# Mutating a minibinder against dynein light chain

The target is dynein light chain from Protostomia.

Target sequence: MIRDCDMSEEMQKEAVQQAERAVELHTVEKDIAQYIKKQFDKKYSPPWHCIVGQNFGSYVTHESNHFIYFYVGNLAILLFKTG

Starting binder sequence: GIDFSNVEPYLFYDEDEELFVVVLFDENGELIEEVDATELFDLKDYEAEVYVAEGIDDETGEDILYVVIRVGNKLVVYLVDENGDVRLVLERSQ

Folding the sequences together gives this model.
């Protein structure tokens, strides 16, 4: 479930798909985050950060950054580009 | 390096010194590091939420810690590396 998004529809779909793959392959939150970050660094212009945890708040919104905040099951996933 | 498992963050601010700092303790109550977030001092009257999450540095393979701060209309993320060096990696406003 996407809670907040500031990226193209194509990137949104990629983020969800890679996150779903990551949780199938890994159980440790930092390993899940690393998988997603590496996939985005490969496909899009780096650097990306991915953060996986239980909760990062109820709502985050804005424009003009490559950013998405969503859930896969009960895992909160924050994925964004710096630079 | 620093062990980022079971880190407990606490927000500390001081109006006289104009400090807004997240202090990180390990499971034994020992200080790991301080994250100077004083750029957020003007939002001190809002309720703040602080979260931490482990990550892995792709270049070194070493553990890192993300410190996520929500206060007022802002979301701010700092990265703490294994050496205790801190850098800002995200700042968003609503």
């Amino acid at each position: 479930m996407i809670r907040d998004c500031d990226m193209s529809e194509e990137m949104q779909k990629e983020a969800v798909q890679q996150a779903e793959r990551a949780v199938e392959l890994h159980t440790v939150e930092k390993d899940i985050a690393q998988y997603i970050k590496k996939q985005f660094d490969k496909k899009y212009s780096p650097p990306w950060h991915c953060i996986v945890g239980q909760n990062f708040g109820s709502y985050v919104t804005h424009e003009s950054n490559h950013f998405i905040y969503f859930y896969v099951g009960n895992l909160a996933i924050l994925l964004f580009k710096t630079g | 390096g620093i062990d980022f498992s079971n880190v407990e963050p606490y927000l500390f601010y001081d109006e006289d010194e104009e400090l807004f700092v997240v202090v990180l303790f390990d499971e034994n109550g020992e200080l790991i590091e301080e994250v100077d977030a004083t750029e957020l001092f003007d939002l001190k009257d809002y309720e703040a939420e602080v979260y931490v999450a482990e990550g892995i540095d792709d270049e070194t393979g070493e553990d890192i810690l993300y410190v996520v701060i929500r206060v007022g209309n802002k979301l701010v993320v700092y990265l703490v590396d294994e050496n205790g060096d801190v850098r800002l990696v995200l700042e968003r406003s609503q």

Every structure and binding outcome here is a computed prediction, with no affinity measurement behind it.

## Trial 1: Y51->W + Q94->S

The binder mutations Y51->W + Q94->S are predicted to be harmless but bring no gain, so they are not kept. Like the tyrosine, W51 lies against target N55, F56 and G57, and it adds a hydrogen bond to the N55 backbone. Binder S94 settles against target T61, while binder A53 loses contact with target F56. Position 51 appears to tolerate a second kind of aromatic ring.

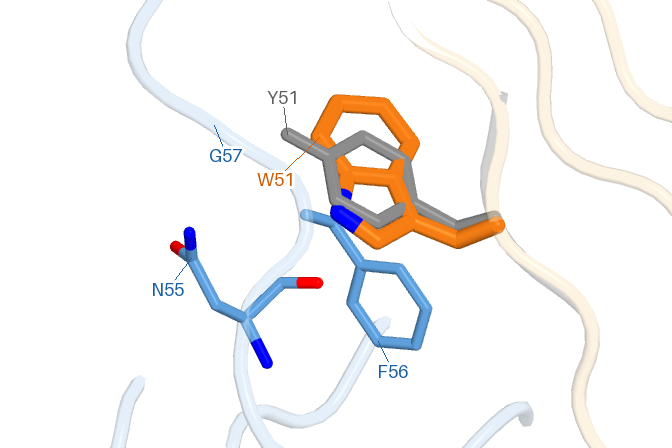
Y51->W beside target N55, F56 and G57, with the old side chain gray, the new one orange and target residues blue. These views use one predicted model apiece and draw its polar contacts as dashes; the text follows the consensus of the predictions, so the two can differ.

## Trial 2: Y66->M + L79->F

Y66->M + L79->F scores far below the parent sequence, the best design so far. Binder Y66 hydrogen-bonds to target H49 and rests against H49 and I51, whereas binder L79 only grazes H49. The variant has no reliable bound arrangement. Losing the tyrosine's ring and hydroxyl is a plausible cause, although the bulkier F79 could contribute.

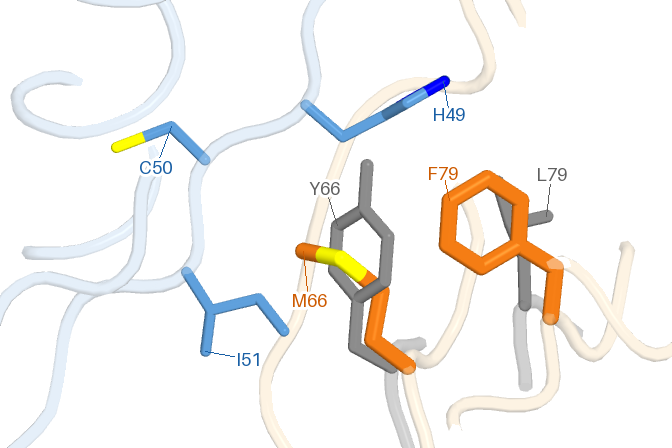
Y66->M + L79->F near target H49, C50 and I51.

## Trial 3: L90->F

L90->F is predicted to be harmful. Binder L90 sits against target F67 and F80, and with phenylalanine there the binder cannot be placed with confidence. An aromatic patch might seem to invite another ring, but in this parent sequence the swap alone does not pay.

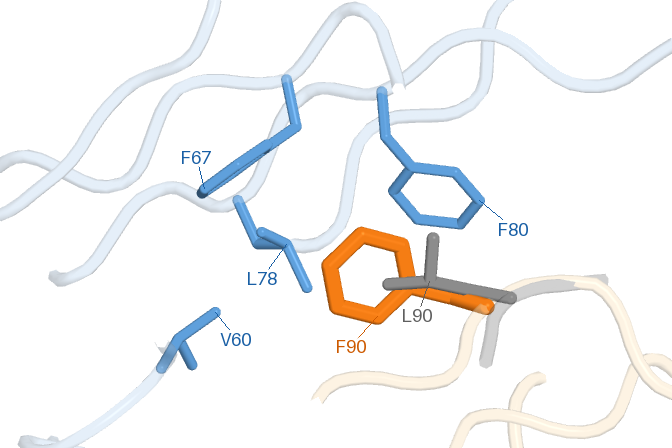
L90->F with target V60, F67, L78 and F80.

## Trial 4: R92->D

With R92->D, predicted affinity increases, and the variant becomes the parent sequence. Binder R92 forms salt bridges with target D4 and D6 and leans on H62 and F67. The shorter, oppositely charged aspartate gives these up and only brushes target T61, E63 and N65. The contacts do not explain the gain, a reminder that a modelled salt bridge need not be a net benefit.

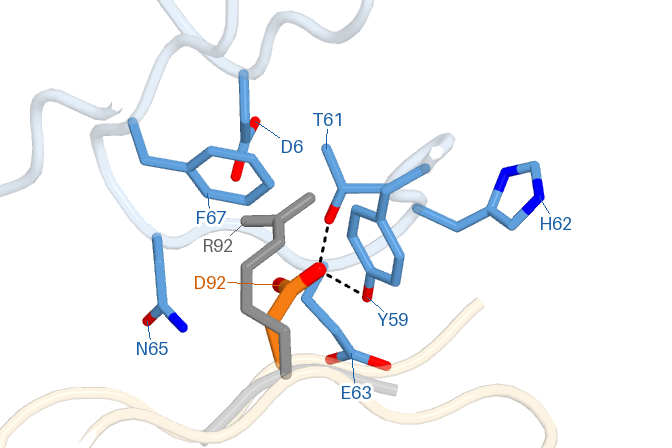
R92->D among target D6, T61, H62, E63, N65 and F67.

## Trial 5: R70->V + V77->I

R70->V + V77->I is expected to be a much stronger binder, and both mutations are carried forward. Binder R70 touches target F56 and G57 and hydrogen-bonds to the S58 backbone; valine instead rests on target Y59. Binder V77 reaches only target F80, while isoleucine, one carbon larger, reaches I51 and L78 too.

Fuller coverage of this hydrophobic patch probably helps, as may removing a flexible, charged side chain that is costly to pull out of water. Because the mutations arrive together, neither can take the credit alone.

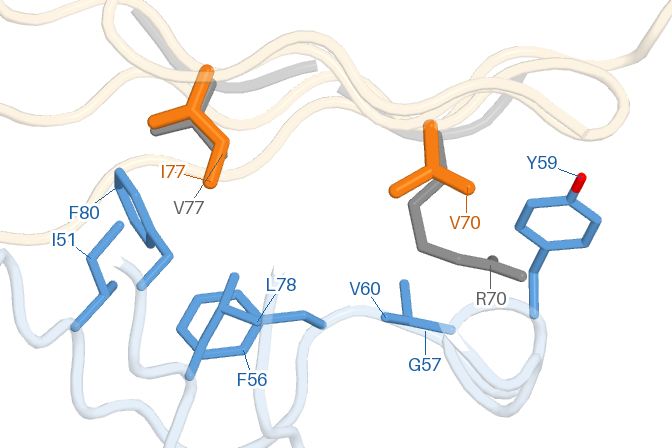
R70->V + V77->I with target I51, F56, Y59, L78 and F80.

## Trial 6: Y51->M + V89->F

Predicted affinity decreases sharply with Y51->M + V89->F. In the parent sequence, binder Y51 covers target F56 and G57 and hydrogen-bonds to the G57 backbone, while binder V89 meets target F80. No dependable complex emerges for the variant. Methionine may be a poor substitute for a flat ring, or F89 may crowd the interface.

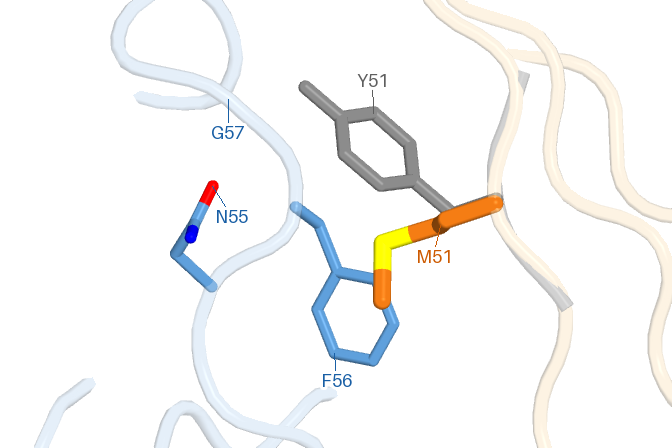
Y51->M, overlaid on the parent pose, by target N55, F56 and G57.

## Trial 7: E54->K + D58->S

E54->K + D58->S is predicted to bind far worse. Binder E54 lies against target K30, and binder D58 hydrogen-bonds to target Q34 while touching K37 and K38. The variant's placement is uncertain, but charge offers a likely explanation: two acids are removed and a positive charge is added opposite a lysine-rich helix.

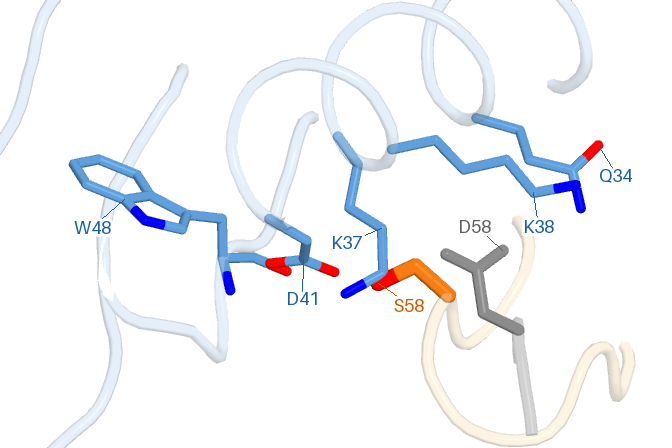
D58->S, overlaid on the parent pose, near target Q34, K37, K38 and D41.

## Trial 8: Y66->H + Q94->Y

Y66->H + Q94->Y scores far below the parent sequence. Binder H66 keeps the hydrogen bond to target H49 and the contact with I51, but no longer packs against H49. Binder residue 94 touches target H62 either way. Elsewhere, binder Y51 loses its hold on target G57, and binder D58 its hydrogen bond to target Q34. Preserving one hydrogen bond seems insufficient when the surrounding fit loosens.

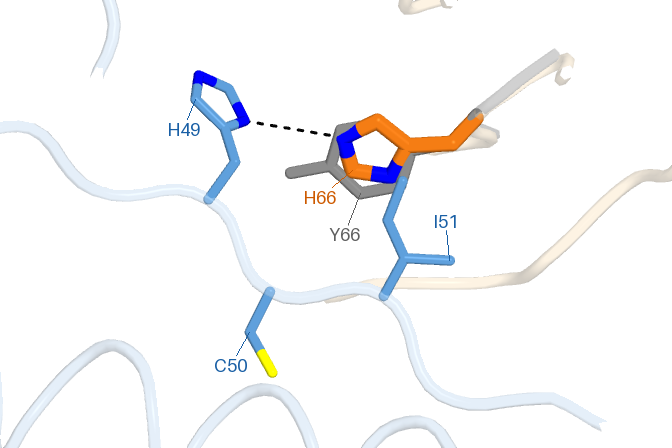
Y66->H beside target H49, C50 and I51.

## Trial 9: Y66->L + N73->I

The pair Y66->L + N73->I is predicted to be very harmful. Leucine is hydrophobic but cannot reproduce the hydrogen bond from binder Y66 to target H49. Binder N73, in a loop, only skims target Y59. With no trustworthy model of the new complex, suspicion falls mainly on the lost tyrosine, though the loop may also be disturbed.

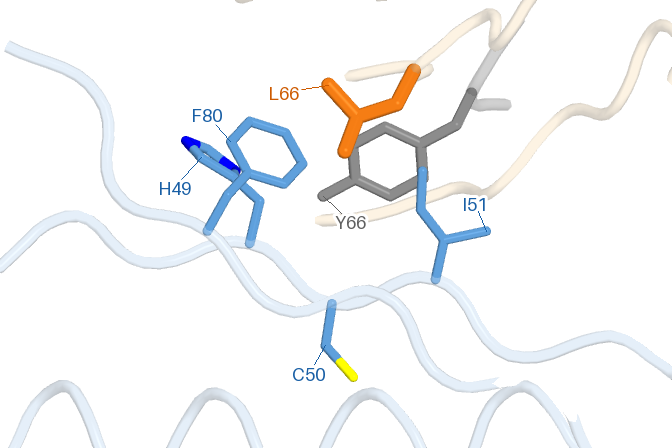
Y66->L with target H49, I51 and F80.

## Trial 10: Y51->I + L79->N

Y51->I + L79->N is expected to be a much weaker binder. Binder I51 still touches target F56 but loses the tyrosine's packing and backbone hydrogen bond at target G57. Binder N79 makes no steady contact, where leucine grazed target H49. A short, branched side chain at 51 apparently covers less of this surface than a ring, which may account for part of the drop.

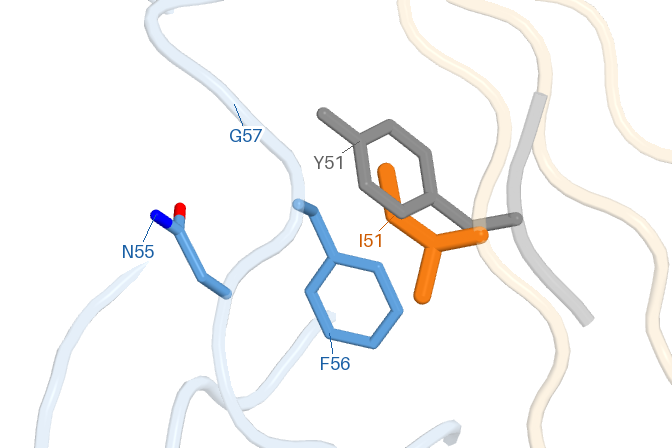
Y51->I beside target N55, F56 and G57.

## Trial 11: E54->I + L90->F

E54->I + L90->F is predicted to bind better and becomes the parent sequence. Binder I54 keeps the contact with target K30, plausibly through the lysine's hydrocarbon stem, and binder D63 now packs against K30 too. Binder F90 meets target F67 and F80, as leucine did.

L90->F alone scores below its parent in trial 3. The difference could come from I54 or from the mutations since adopted at 70, 77 and 92, so a mutation rejected once can still belong in a better combination.

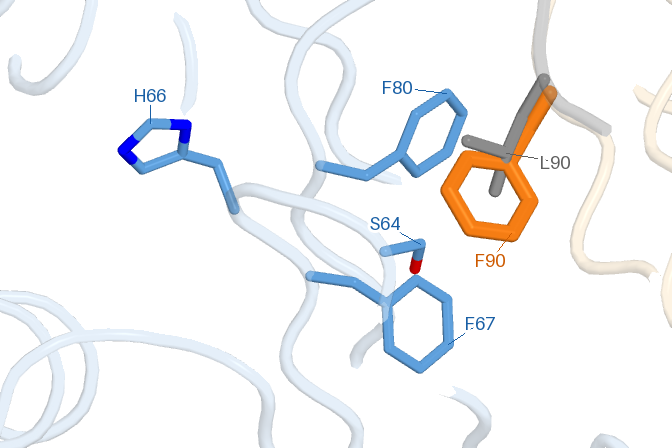
L90->F near target S64, H66, F67 and F80.

## Trial 12: I77->N + L79->V

With I77->N + L79->V, predicted affinity decreases steeply. Binder I77 nestles against target I51 and F80, while binder L79 hardly reaches target H49. The variant finds no convincing pose. Asparagine probably suits the hydrophobic patch poorly, since burying an amide without hydrogen-bond partners is costly.

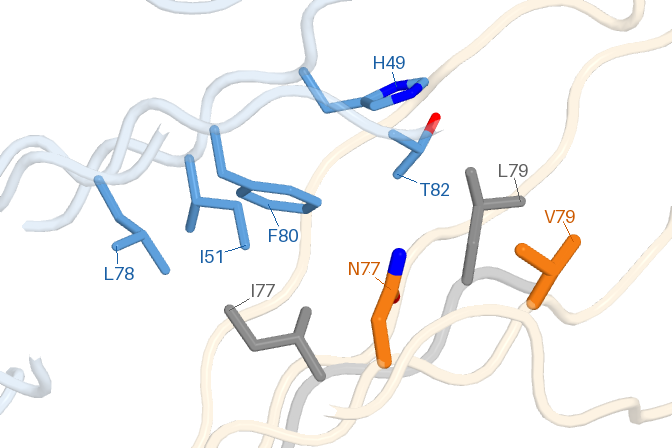
I77->N + L79->V with target H49, I51, L78 and F80.

## Trial 13: I56->L

I56->L scores below the parent sequence. Both binder side chains touch target K30 and Q34, so the contacts do not account for the loss. One possibility is that isoleucine, which branches next to the backbone, better supports the strand it occupies.

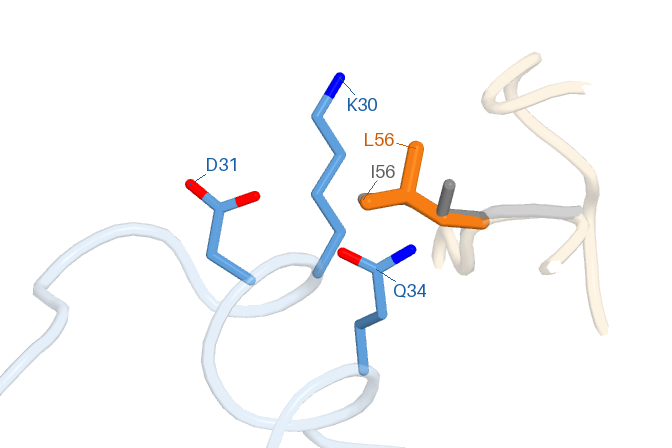
I56->L beside target K30, D31 and Q34.

## Trial 14: L79->Q

L79->Q is predicted to be harmful. Old and new side chains alike make only glancing contact with target H49, leaving no clear explanation at the interface. Leucine may matter instead for the binder's own packing.

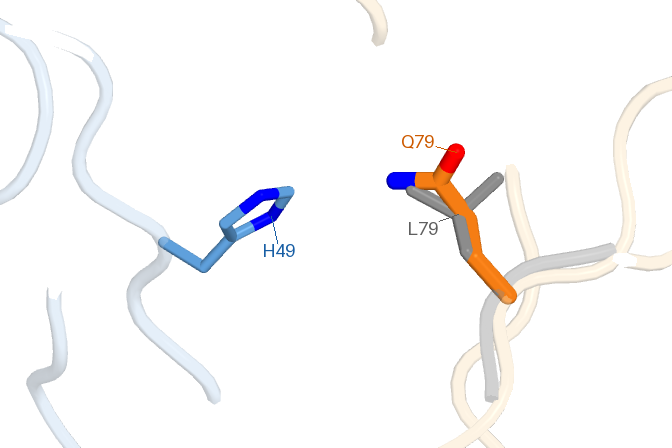
L79->Q next to target H49.

## Trial 15: E49->L + I77->V

E49->L + I77->V is predicted to bind much worse. Binder E49 only brushes target G57 and S58, whereas binder I77 presses on target I51 and F80. The variant cannot be positioned reliably. Trimming I77 may weaken that packing, but earlier designs form a modelled complex with V77, so E49->L may share the blame.

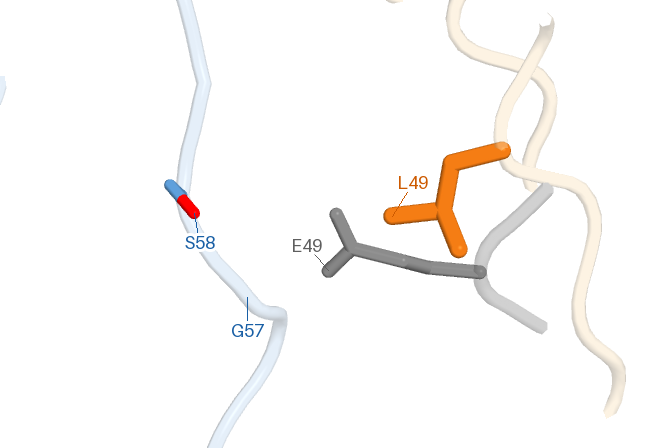
E49->L, overlaid on the parent pose, near target G57 and S58.

## Trial 16: L75->F + Q94->Y

L75->F + Q94->Y is expected to be a weaker binder. Binder L75 touches target F67, and phenylalanine extends this to V60 and L78. Binder residue 94 moves from grazing target E63 to resting on Y59. Meanwhile binder V89 loses contact with target H49, suggesting that the added bulk gains local contacts at the expense of the wider fit.

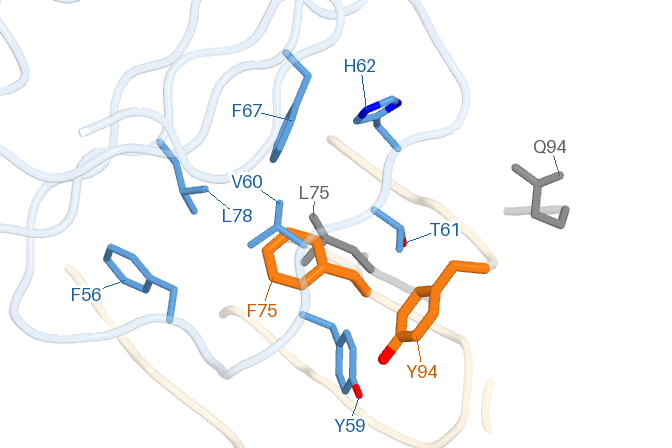
L75->F + Q94->Y with target Y59, V60, F67 and L78.

## Trial 17: I77->V + F90->V

I77->V + F90->V scores far below the parent sequence. Binder I77 and F90 share target F80 and also reach target I51 and F67, respectively. Shrinking both leaves no well-defined complex, probably because too little of this hydrophobic surface stays covered.

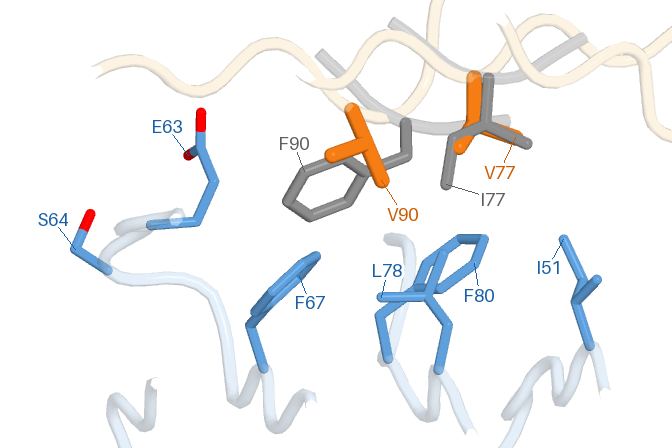
I77->V + F90->V with target I51, F67, L78 and F80.

## Trial 18: Y66->N + Q94->M

Predicted affinity decreases greatly with Y66->N + Q94->M. Binder Q94 scarcely meets target E63, whereas binder Y66 engages target H49 and I51. The new contacts are uncertain. Asparagine can form hydrogen bonds, but it likely lacks the reach and broad surface to replace the tyrosine.

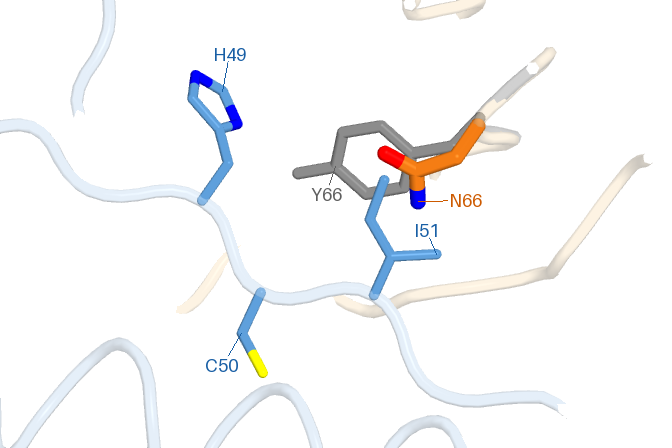
Y66->N, overlaid on the parent pose, by target H49, C50 and I51.

## Trial 19: D58->A + Y66->Q

D58->A + Y66->Q is predicted to be strongly harmful. Alanine cannot make binder D58's salt bridge to target K37, and glutamine removes the ring that lies on target H49 and I51. No credible bound arrangement results, and either loss could be responsible.

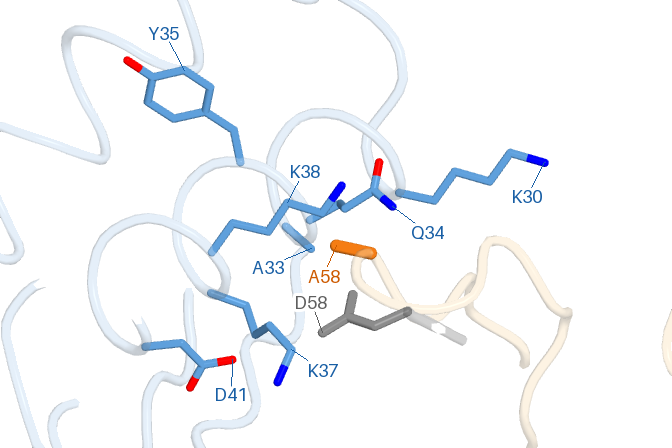
D58->A, overlaid on the parent pose, near target Q34, K37, K38 and D41.

## The final design

The best design comes from trial 11 and carries E54->I + R70->V + V77->I + L90->F + R92->D. It is predicted to bind far better than the start, with a confidently modelled interface.

Final binder sequence: GIDFSNVEPYLFYDEDEELFVVVLFDENGELIEEVDATELFDLKDYEAEVYVAIGIDDETGEDILYVVIVVGNKLVIYLVDENGDVRLVFEDSQ

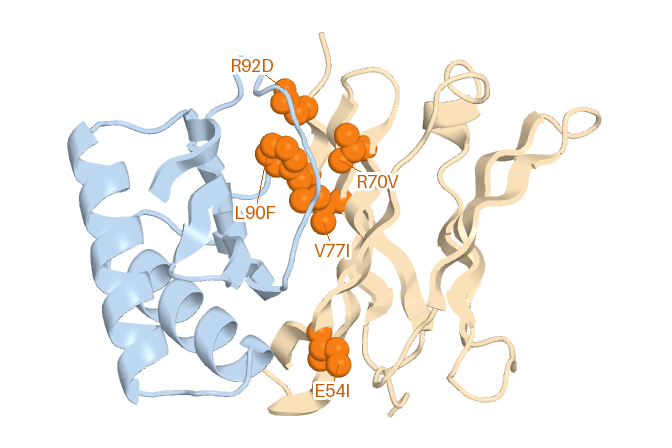
The whole final complex, with the target pale blue, the binder pale orange and side chains that differ from the start as orange spheres.

## What this target wants from a binder

The predictions favor well-fitted hydrophobic side chains over target I51, F67 and F80, supplied here by binder L75, I77, V89 and F90. They also favor tyrosine at binder 66, which both packs against and hydrogen-bonds to target H49, and an aromatic ring at binder 51 over target F56 and G57. Every variant lacking Y66 or a ring at 51 scores far lower, although each carries a second mutation.

Along the target's helix, the preferred design places binder I54 and I56 against target K30, with binder D63 and D58 forming salt bridges to target K30 and K37, respectively. Aspartate is favored over arginine at binder 92, and V70 is favored in company with I77.

The predictions argue against a smaller or polar residue at binder 77, a polar one at 79, and a more positive surface opposite the target's lysines. Extra bulk also deserves caution, since the variants with phenylalanine at binder 75 or 89 both score below their parents.